# Designing an antibody Fv against a DUF4287 domain-containing protein

The target, a DUF4287 domain-containing protein (residues unprefixed): MSFQAYLDNIQTKTGKTPADFRTLAAKKGLAGPKGLLPGIKAGDVIAWLKQDFDLGHGHSMAIVALLKGMKKEGDK

The starting Fv (heavy chain H:, light chain L:, each numbered sequentially): VH: QVQLVQSGAEVKKPGSSVKVSCKASGGDFSRSRIHWVRQAPGQGLEYLGYIRVTTGKTNYNEKFKGRVTITADKSTSTAYMELSSLRSEDTAVYYCARTDNGKTGYQDYYWGQGTMVTVSS VL: DVVMTQSPLSLPVTLGQPASISCRSSQSLDDMFGGADLYWFQQRPGQSPRRLIYKVSNRFSGVPDRFSGSGSGTDFTLKISRVEAEDVGVYYCMQEDFGLLTFGQGTKLEIK

Predicted starting complex, target first:
């Protein structure tokens, strides 16, 4: 499954786009334009995503990668 | 510590509905998910769906969409599962299972004692 | 839709001997980040299910170390290194997808 396929599946199941997750993570104090905020770990983001969106391990890690700028929309 | 206590056994006629309760104690119910799973006599586990207690949002197994309704009452720490249009094939033990998103991001699973629902004419 | 298939469905084992239970998914459960949302549960006779393993190989708290999980892709295994009398029951693998659960049909472990 490609990275974009993960994002598509998340949007189908949650109604949230990659841009929505960037906005929500910023509102939660988890991430900003430069990646995760100081003191925020991948586990904190994963816990939020499981709590609020029922994302499993792969889908949670996909959003972590997105927020850290390691992956983006359109990537394989 | 975490405990789930379900309502007592039920005997129902075909075409009627049943509502099973699941009272939680321990942990933080308002942050939990409550799943419902059934087990027909001599059979395996079959999933019905869950409720995210925080928001009241539900997600159901497609097989049961239209017949199952799952709700939660934060004030009494109780979840409910209602199954309508009952058939003899719905005869089963119904379990609630609670998951809390723990500190490590994995889901903890705690199960109720089960509620026998018998559907007979 | 993912289907979870266990084998064997019935597993007689001599006390003190190892047991191995297979679970196969209709689709790969591997994610691109090296994980899978695969769980194992135990149901003793007359009891509710009890958690054993999360994320393929991680034991829940209080689960004896004679229980271990392994596998990847479509093939997963629960092993009991030395079966004890209290291990009698039915074992289920389970996959989680957006909070929805899918169970295997169960493997009944019996002493003998």
């Amino acid at each position: 499954m490609s990275f974009q396929a993960y994002l598509d599946n998340i949007q189908t199941k949650t109604g949230k786009t990659p841009a929505d997750f960037r906005t929500l993570a910023a509102k939660k104090g988890l991430a900003g334009p430069k990646g995760l905020l100081p003191g925020i770990k991948a586990g904190d983001v994963i816990a939020w995503l499981k709590q609020d969106f029922d994302l499993g391990h792969g889908h949670s890690m996909a959003i972590v990668a997105l927020l850290k700028g390691m992956k983006k929309e359109g990537d394989k | 510590q975490v405990q789930l206590v379900q309502s007592g056994a039920e005997v129902k006629k075909p075409g009627s509905s049943v509502k099973v309760s699941c009272k939680a104690s321990g942990g933080d119910f308002s942050r939990s998910r409550i799943h419902w799973v059934r087990q027909a006599p001599g059979q395996g586990l079959e999933y019905l769906g869950y409720i995210r207690v925080t928001t009241g949002k539900t997600n159901y197994n497609e097989k049961f969409k239209g017949r199952v309704t799952i709700t939660a009452d934060k004030s009494t720490s109780t979840a409910y599962m209602e199954l309508s249009s009952l058939r003899s094939e719905d005869t089963a033990v119904y379990y609630c299972a609670r998951t809390d998103n723990g500190k490590t991001g994995y889901q903890d699973y705690y199960w109720g004692q089960g509620t026998m629902v018998t559907v007979s004419s | 839709d993912v289907v979870m298939t266990q084998s064997p469905l019935s597993l007689p084992v001599t006390l003190g001997q190892p047991a191995s239970i297979s679970c196969r998914s209709s689709q790969s459960l591997d994610d691109m980040f090296g994980g899978a949302d695969l769980y194992w549960f135990q149901q003793r006779p007359g009891q509710s299910p009890r958690r054993l393993i999360y994320k393929v190989s991680n034991r829940f708290s209080g689960v004896p170390d004679r229980f271990s999980g392994s596998g990847s892709g479509t093939d997963f295994t629960l092993k009991i290194s030395r079966v004890e009398a209290e291990d009698v029951g039915v074992y289920y693998c389970m996959q989680e997808d957006f909070g929805l659960l899918t169970f295997g049909q169960g493997t009944k472990l019996e002493i003998k």

All structures and shifts in binding described here were predicted, not measured.

## Trial 1: H:R33G+L:G35E

H:R33G+L:G35E gave a large predicted loss. H:R33 had formed a salt bridge with target D54, hydrogen-bonded to the K50 and Q51 backbone, and rested against Q51. Glycine, having no side chain, kept none of this. L:E35 gained a hydrogen bond to H57, but L:D31 lost its own. The missing arginine was the likelier cause.

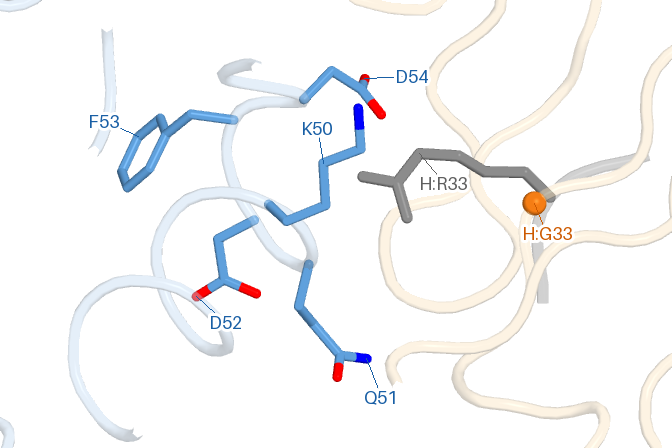
H:R33G beside target residues K50 to D54, with the old side chain gray, the new orange and the target blue. Throughout, dashed lines are the polar contacts of just the one model drawn; the description keeps to bonds found in a majority of the models.

## Trial 2: H:R52M+L:M32F+L:K55L

H:R52M+L:M32F+L:K55L was predicted to destabilize the complex severely. H:R52 had paired with D54 and hydrogen-bonded to the D52 backbone, whereas uncharged methionine merely lay against Q51. L:F32 kept the contact with F3 but traded packing against Y6 for K71, and L:L55 still met H57. Losing a positive charge beside two target aspartates plausibly contributed.

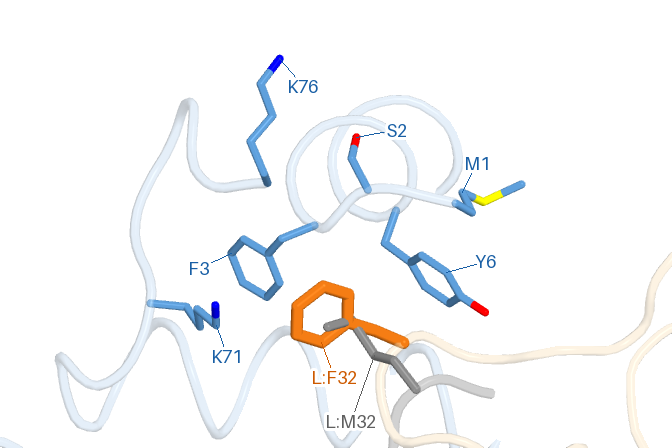
L:M32F with target F3, Y6 and K71.

## Trial 3: H:R52S+L:G35S

By the score, H:R52S+L:G35S was far inferior to the incumbent, still the starting design. Serine hardly reached Q51 and D54, and the arginine's bonds disappeared, while L:S35 found no steady partner. As in trial 2, H:R31 and H:R33 lost hydrogen bonds to Q51, suggesting that H:R52 helped to seat its neighbors.

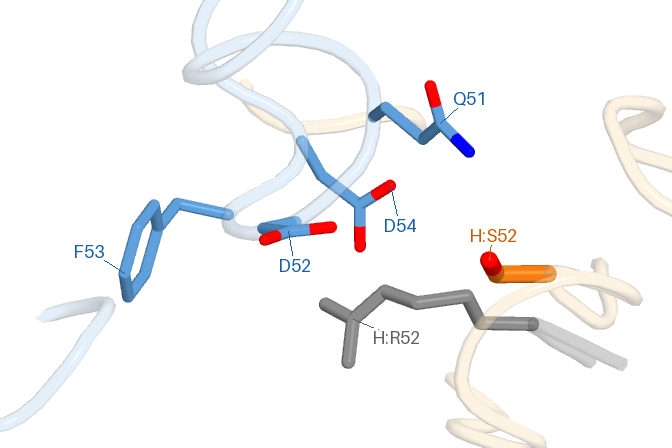
H:R52S with target Q51, D52, F53 and D54.

## Trial 4: H:R33E+H:N101D

A large predicted loss followed H:R33E+H:N101D. The variant could not be placed reliably, so only the old contacts offered clues. One new carboxylate replaced a partner of acidic D54, inviting repulsion, and the other replaced an asparagine that had leaned on K50.

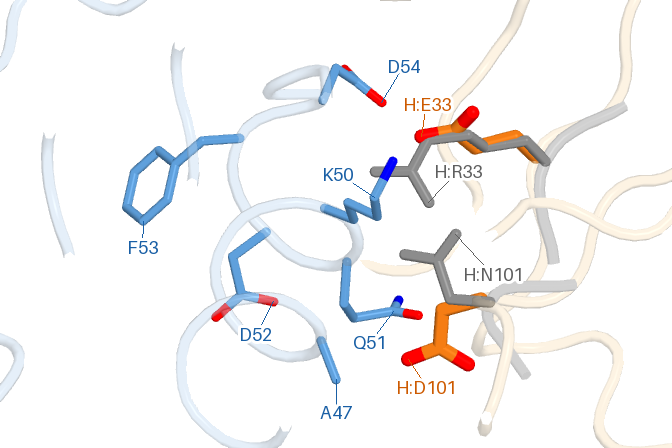
H:R33E+H:N101D laid onto the incumbent's pose, with target A47 and K50 to D54.

## Trial 5: L:D31T+L:F98H

L:D31T+L:F98H was far inferior by the score, and its binding geometry was uncertain. L:D31 had hydrogen-bonded to H57 and the G58 backbone. L:F98, in CDR-L3, had nestled among N9, I10, K13, L55 and H59. The smaller, more polar histidine probably suited that partly hydrophobic patch less well, though either change could have been responsible.

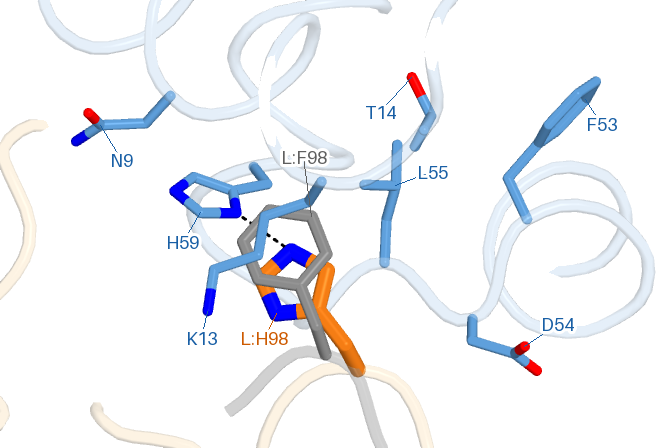
L:F98H with target N9, K13, L55 and H59.

## Trial 6: H:G105D+L:D97H

H:G105D+L:D97H was predicted to destabilize the complex. In CDR-H3, a glycine that had grazed K50 became an aspartate pressed against I46 and H57, and H:N101 lost its packing with K50. L:D97H exchanged a marginal contact with K13 for one with H59. Setting a charge against hydrophobic I46 may have carried a desolvation cost.

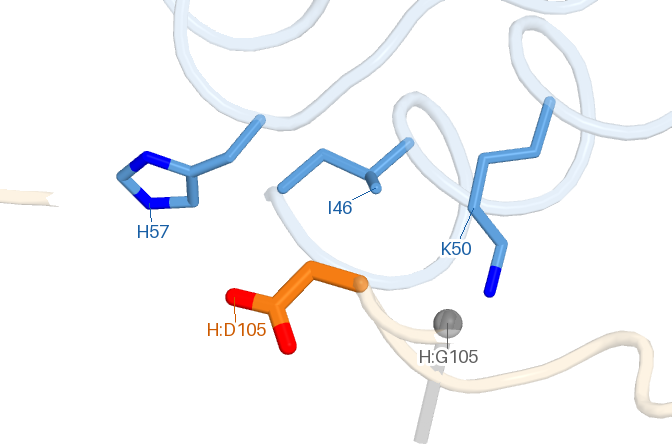
H:G105D with target I46, K50 and H57.

## Trial 7: H:R52G+L:F98N

H:R52G+L:F98N brought a steep predicted loss, with no dependable model of the complex. The changes removed both an arginine bonded to D52 and D54 and the ring lying against L55 and H59. Their separate costs could not be told apart.

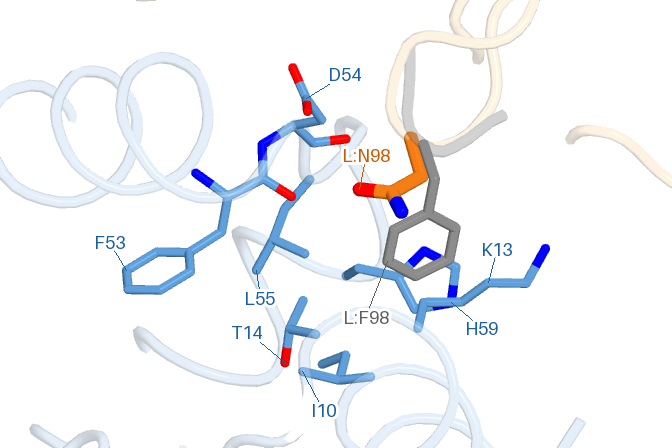
L:F98N laid onto the incumbent's pose, with target I10, K13, L55 and H59.

## Trial 8: H:N101V+H:T104S

H:N101V+H:T104S gave a predicted gain and became the incumbent. Where H:N101 had met only K50, valine fitted against A47, K50 and Q51. Its branched, nonpolar side chain plausibly suited the alanine methyl and the aliphatic stems of the other two on this helix. H:S104 just brushed G43 and I46, where threonine had made no steady contact. The contacts pointed to valine, but neither change was tested alone.

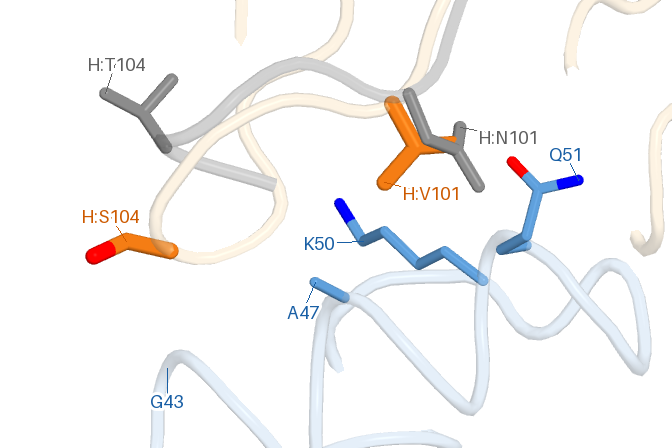
H:N101V+H:T104S with target G43, A47, K50 and Q51.

## Trial 9: H:R33H+L:F33Y+L:F98Y

Against the new incumbent, H:R33H+L:F33Y+L:F98Y was far inferior by the score. H:H33 replaced the D54 salt bridge with a hydrogen bond. L:Y33 added a bond to the M61 backbone, and L:Y98 added one to H59 while losing N9 and I10. Extra hydrogen bonds, which must compete with water, apparently did not repay the lost charge and packing.

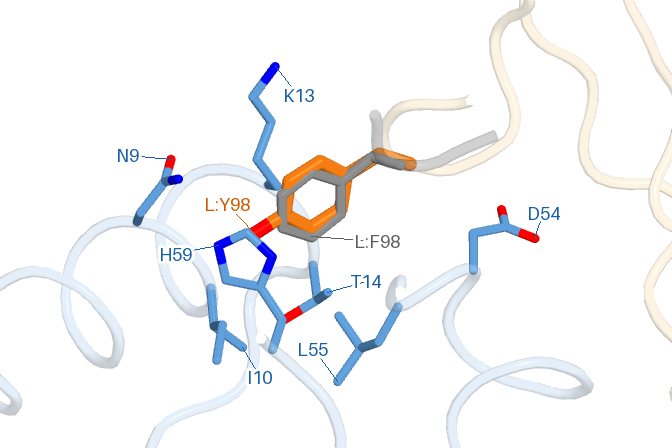
L:F98Y with target N9, I10, K13, L55 and H59.

## Trial 10: H:T55H+H:K57R

The result of H:T55H+H:K57R was a predicted loss. Neither CDR-H2 position had steadily touched the target, and both new residues only skimmed D52. Elsewhere, the H:R31 backbone bond to Q51 and the L:K55 contact with H57 vanished, so the cost may have been indirect.

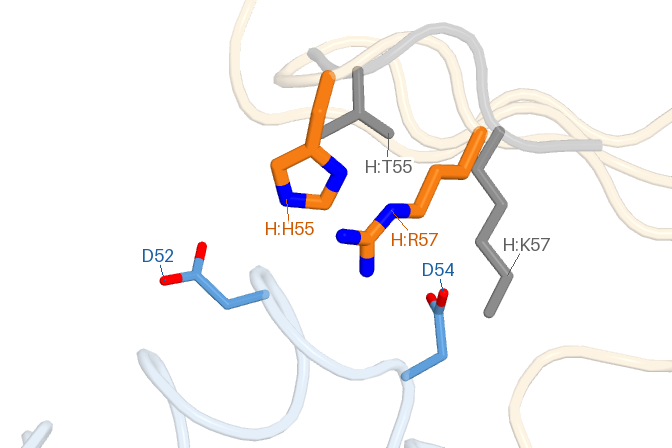
H:T55H+H:K57R with target D52 and D54.

## Trial 11: H:T55H+H:K57R+L:L101W

H:T55H+H:K57R+L:L101W was predicted to stabilize the complex, and all three changes were carried forward. Only L:L101W distinguished this variant from trial 10, so tryptophan made the difference in this background. The contacts did not explain why, since none of the three positions steadily engaged the target before or after.

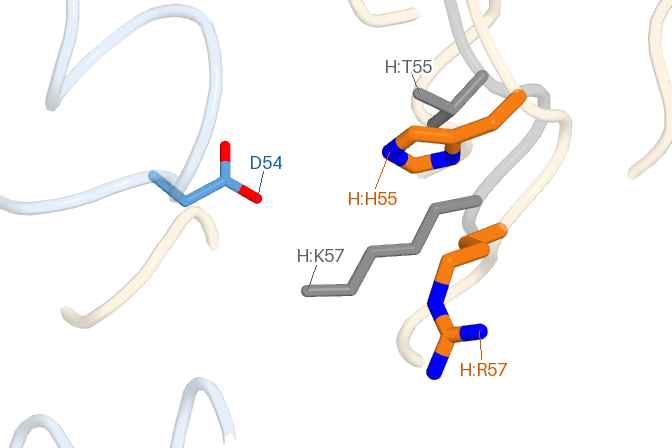
H:T55H+H:K57R with target D54.

## Trial 12: H:R33A+H:G102T+L:W101L

H:R33A+H:G102T+L:W101L proved inferior by the score. Alanine gave up the arginine's bonds to K50, Q51 and D54, although CDR-H2 picked up hydrogen bonds to Q51 and D52. H:T102, like the glycine before it, only grazed A47. Reversing the tryptophan change may have added to the cost.

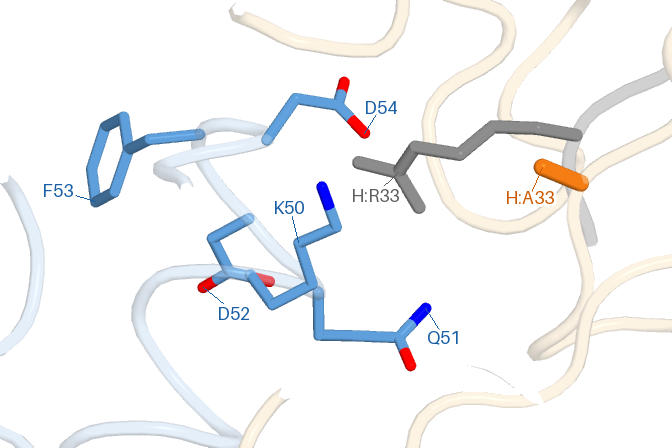
H:R33A with target residues K50 to D54.

## Trial 13: H:R33Q+H:S104T+L:D37E

A predicted loss came with H:R33Q+H:S104T+L:D37E. Glutamine hydrogen-bonded to D54 but lacked the arginine's charge and its bonds to the target backbone. A new salt bridge from H:R57 to D54 seemingly did not compensate. L:E37 preserved the contacts with G56 and the H57 backbone, and H:T104 remained peripheral, leaving H:R33Q the main suspect.

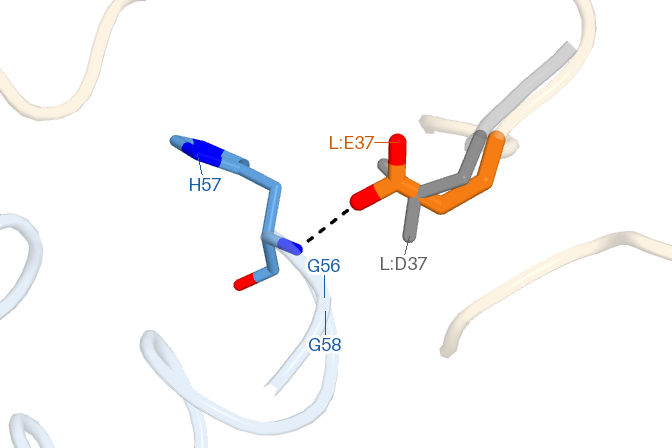
L:D37E with target G56, H57 and G58.

## Trial 14: H:R33F+H:G105S

H:R33F+H:G105S was predicted to destabilize the complex greatly, and no trustworthy placement emerged. Phenylalanine could supply neither the charge nor the hydrogen-bond donors that arginine had offered K50, Q51 and D54. H:G105 had bonded to K50 through its backbone, an arrangement serine might have disturbed.

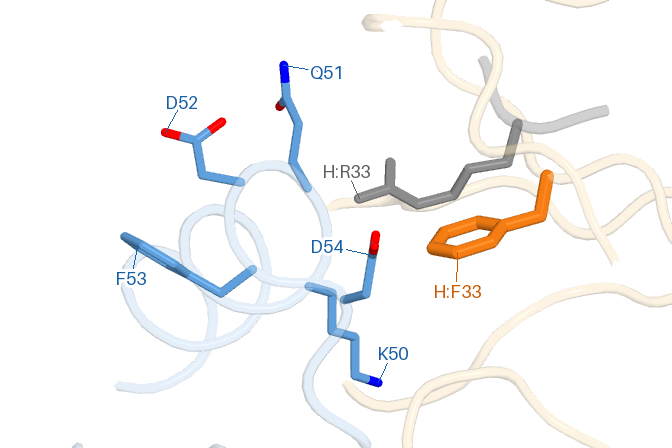
H:R33F with target residues K50 to D54.

## Trial 15: L:F98V+L:G99R

L:F98V+L:G99R produced a large predicted loss and left the binding mode unresolved. Valine, though hydrophobic, was probably too short to span I10, K13, L55 and H59 as the ring had. Arginine also added bulk where L:G99 had lightly touched D54, so crowding was another possibility.

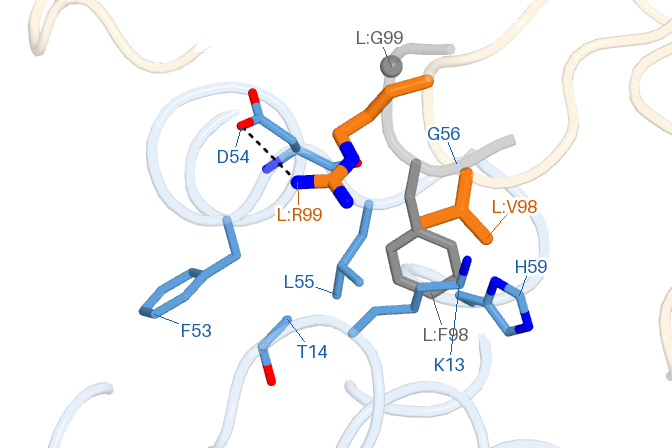
L:F98V+L:G99R with target K13, D54, L55 and H59.

## Trial 16: H:T54S+L:D30S

H:T54S+L:D30S was superior by the score and became the incumbent. H:T54S shed a faint contact with Q51, while L:S30 stayed at the fringe of Y6. Elsewhere, L:F33 reached target F3 and L:E96 formed a salt bridge with K50. However, the H:R52 salt bridge to D54, the H:G105 bond to K50 and the L:K55 contact with H57 were lost. This mixed exchange gave no clear explanation.

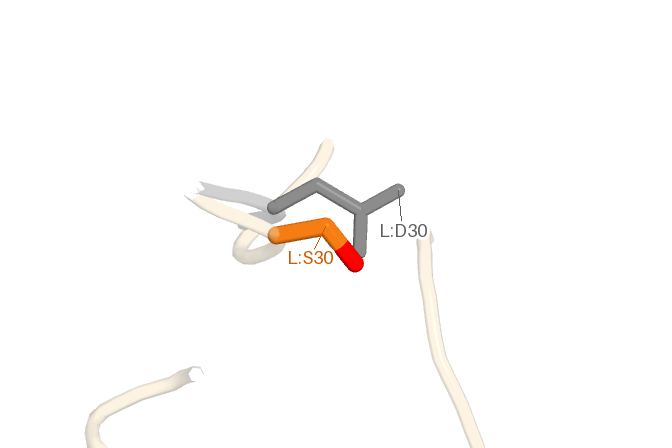
L:D30S, with no target residue near enough to draw.

## Trial 17: H:V101A+L:E96D

H:V101A+L:E96D led to a heavy predicted loss, without a reliable structure. Both changes shortened side chains that had met K50. Alanine presumably covered less of A47, K50 and Q51, and aspartate may have fallen short of the salt bridge.

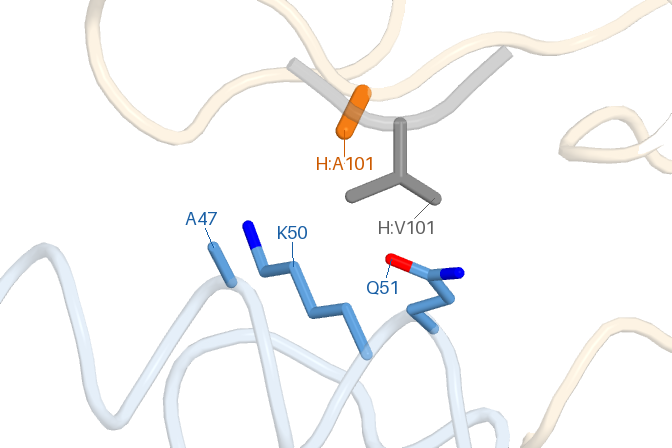
H:V101A with target A47, K50 and Q51.

## The final design

The best design came from trial 16 and carried H:T54S+H:T55H+H:K57R+H:N101V+H:T104S+L:D30S+L:L101W. It showed a large predicted gain over the start, and its interface was modelled with confidence.

Its sequence: VH: QVQLVQSGAEVKKPGSSVKVSCKASGGDFSRSRIHWVRQAPGQGLEYLGYIRVSHGRTNYNEKFKGRVTITADKSTSTAYMELSSLRSEDTAVYYCARTDVGKSGYQDYYWGQGTMVTVSS VL: DVVMTQSPLSLPVTLGQPASISCRSSQSLSDMFGGADLYWFQQRPGQSPRRLIYKVSNRFSGVPDRFSGSGSGTDFTLKISRVEAEDVGVYYCMQEDFGLWTFGQGTKLEIK

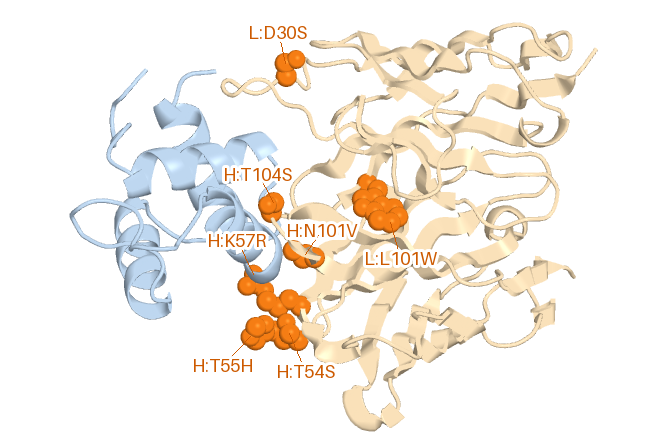
The whole final complex, with the target pale blue, the binder pale orange and side chains that differ from the start as orange spheres.

## What the predictions favored

On the heavy chain, the predictions favored long, positive hydrogen-bond donors facing target K50 to D54. H:R33 and H:R52 held the backbone there, and H:R33 also paired with D54, supported by H:Y50 at D54 and H:R31 at Q51. A compact hydrophobic residue, H:V101, appeared to suit the helix at A47, K50 and Q51.

On the light chain, they favored a nonpolar aromatic ring at L:F98, against K13, L55 and H59. Hydrophobic L:M32 and L:F33 together covered F3, Y6, M61 and A62. Acidic L:D31 and L:D37 bonded around H57, and L:E96 reached K50. Tryptophan at L:101 was preferred despite making no steady target contact.

The changes to avoid were replacements of H:R33, H:R52 or L:F98, and the joint shortening of H:V101 and L:E96. Every such variant gave a predicted loss, even when new hydrogen bonds appeared, although none of these substitutions was tested alone.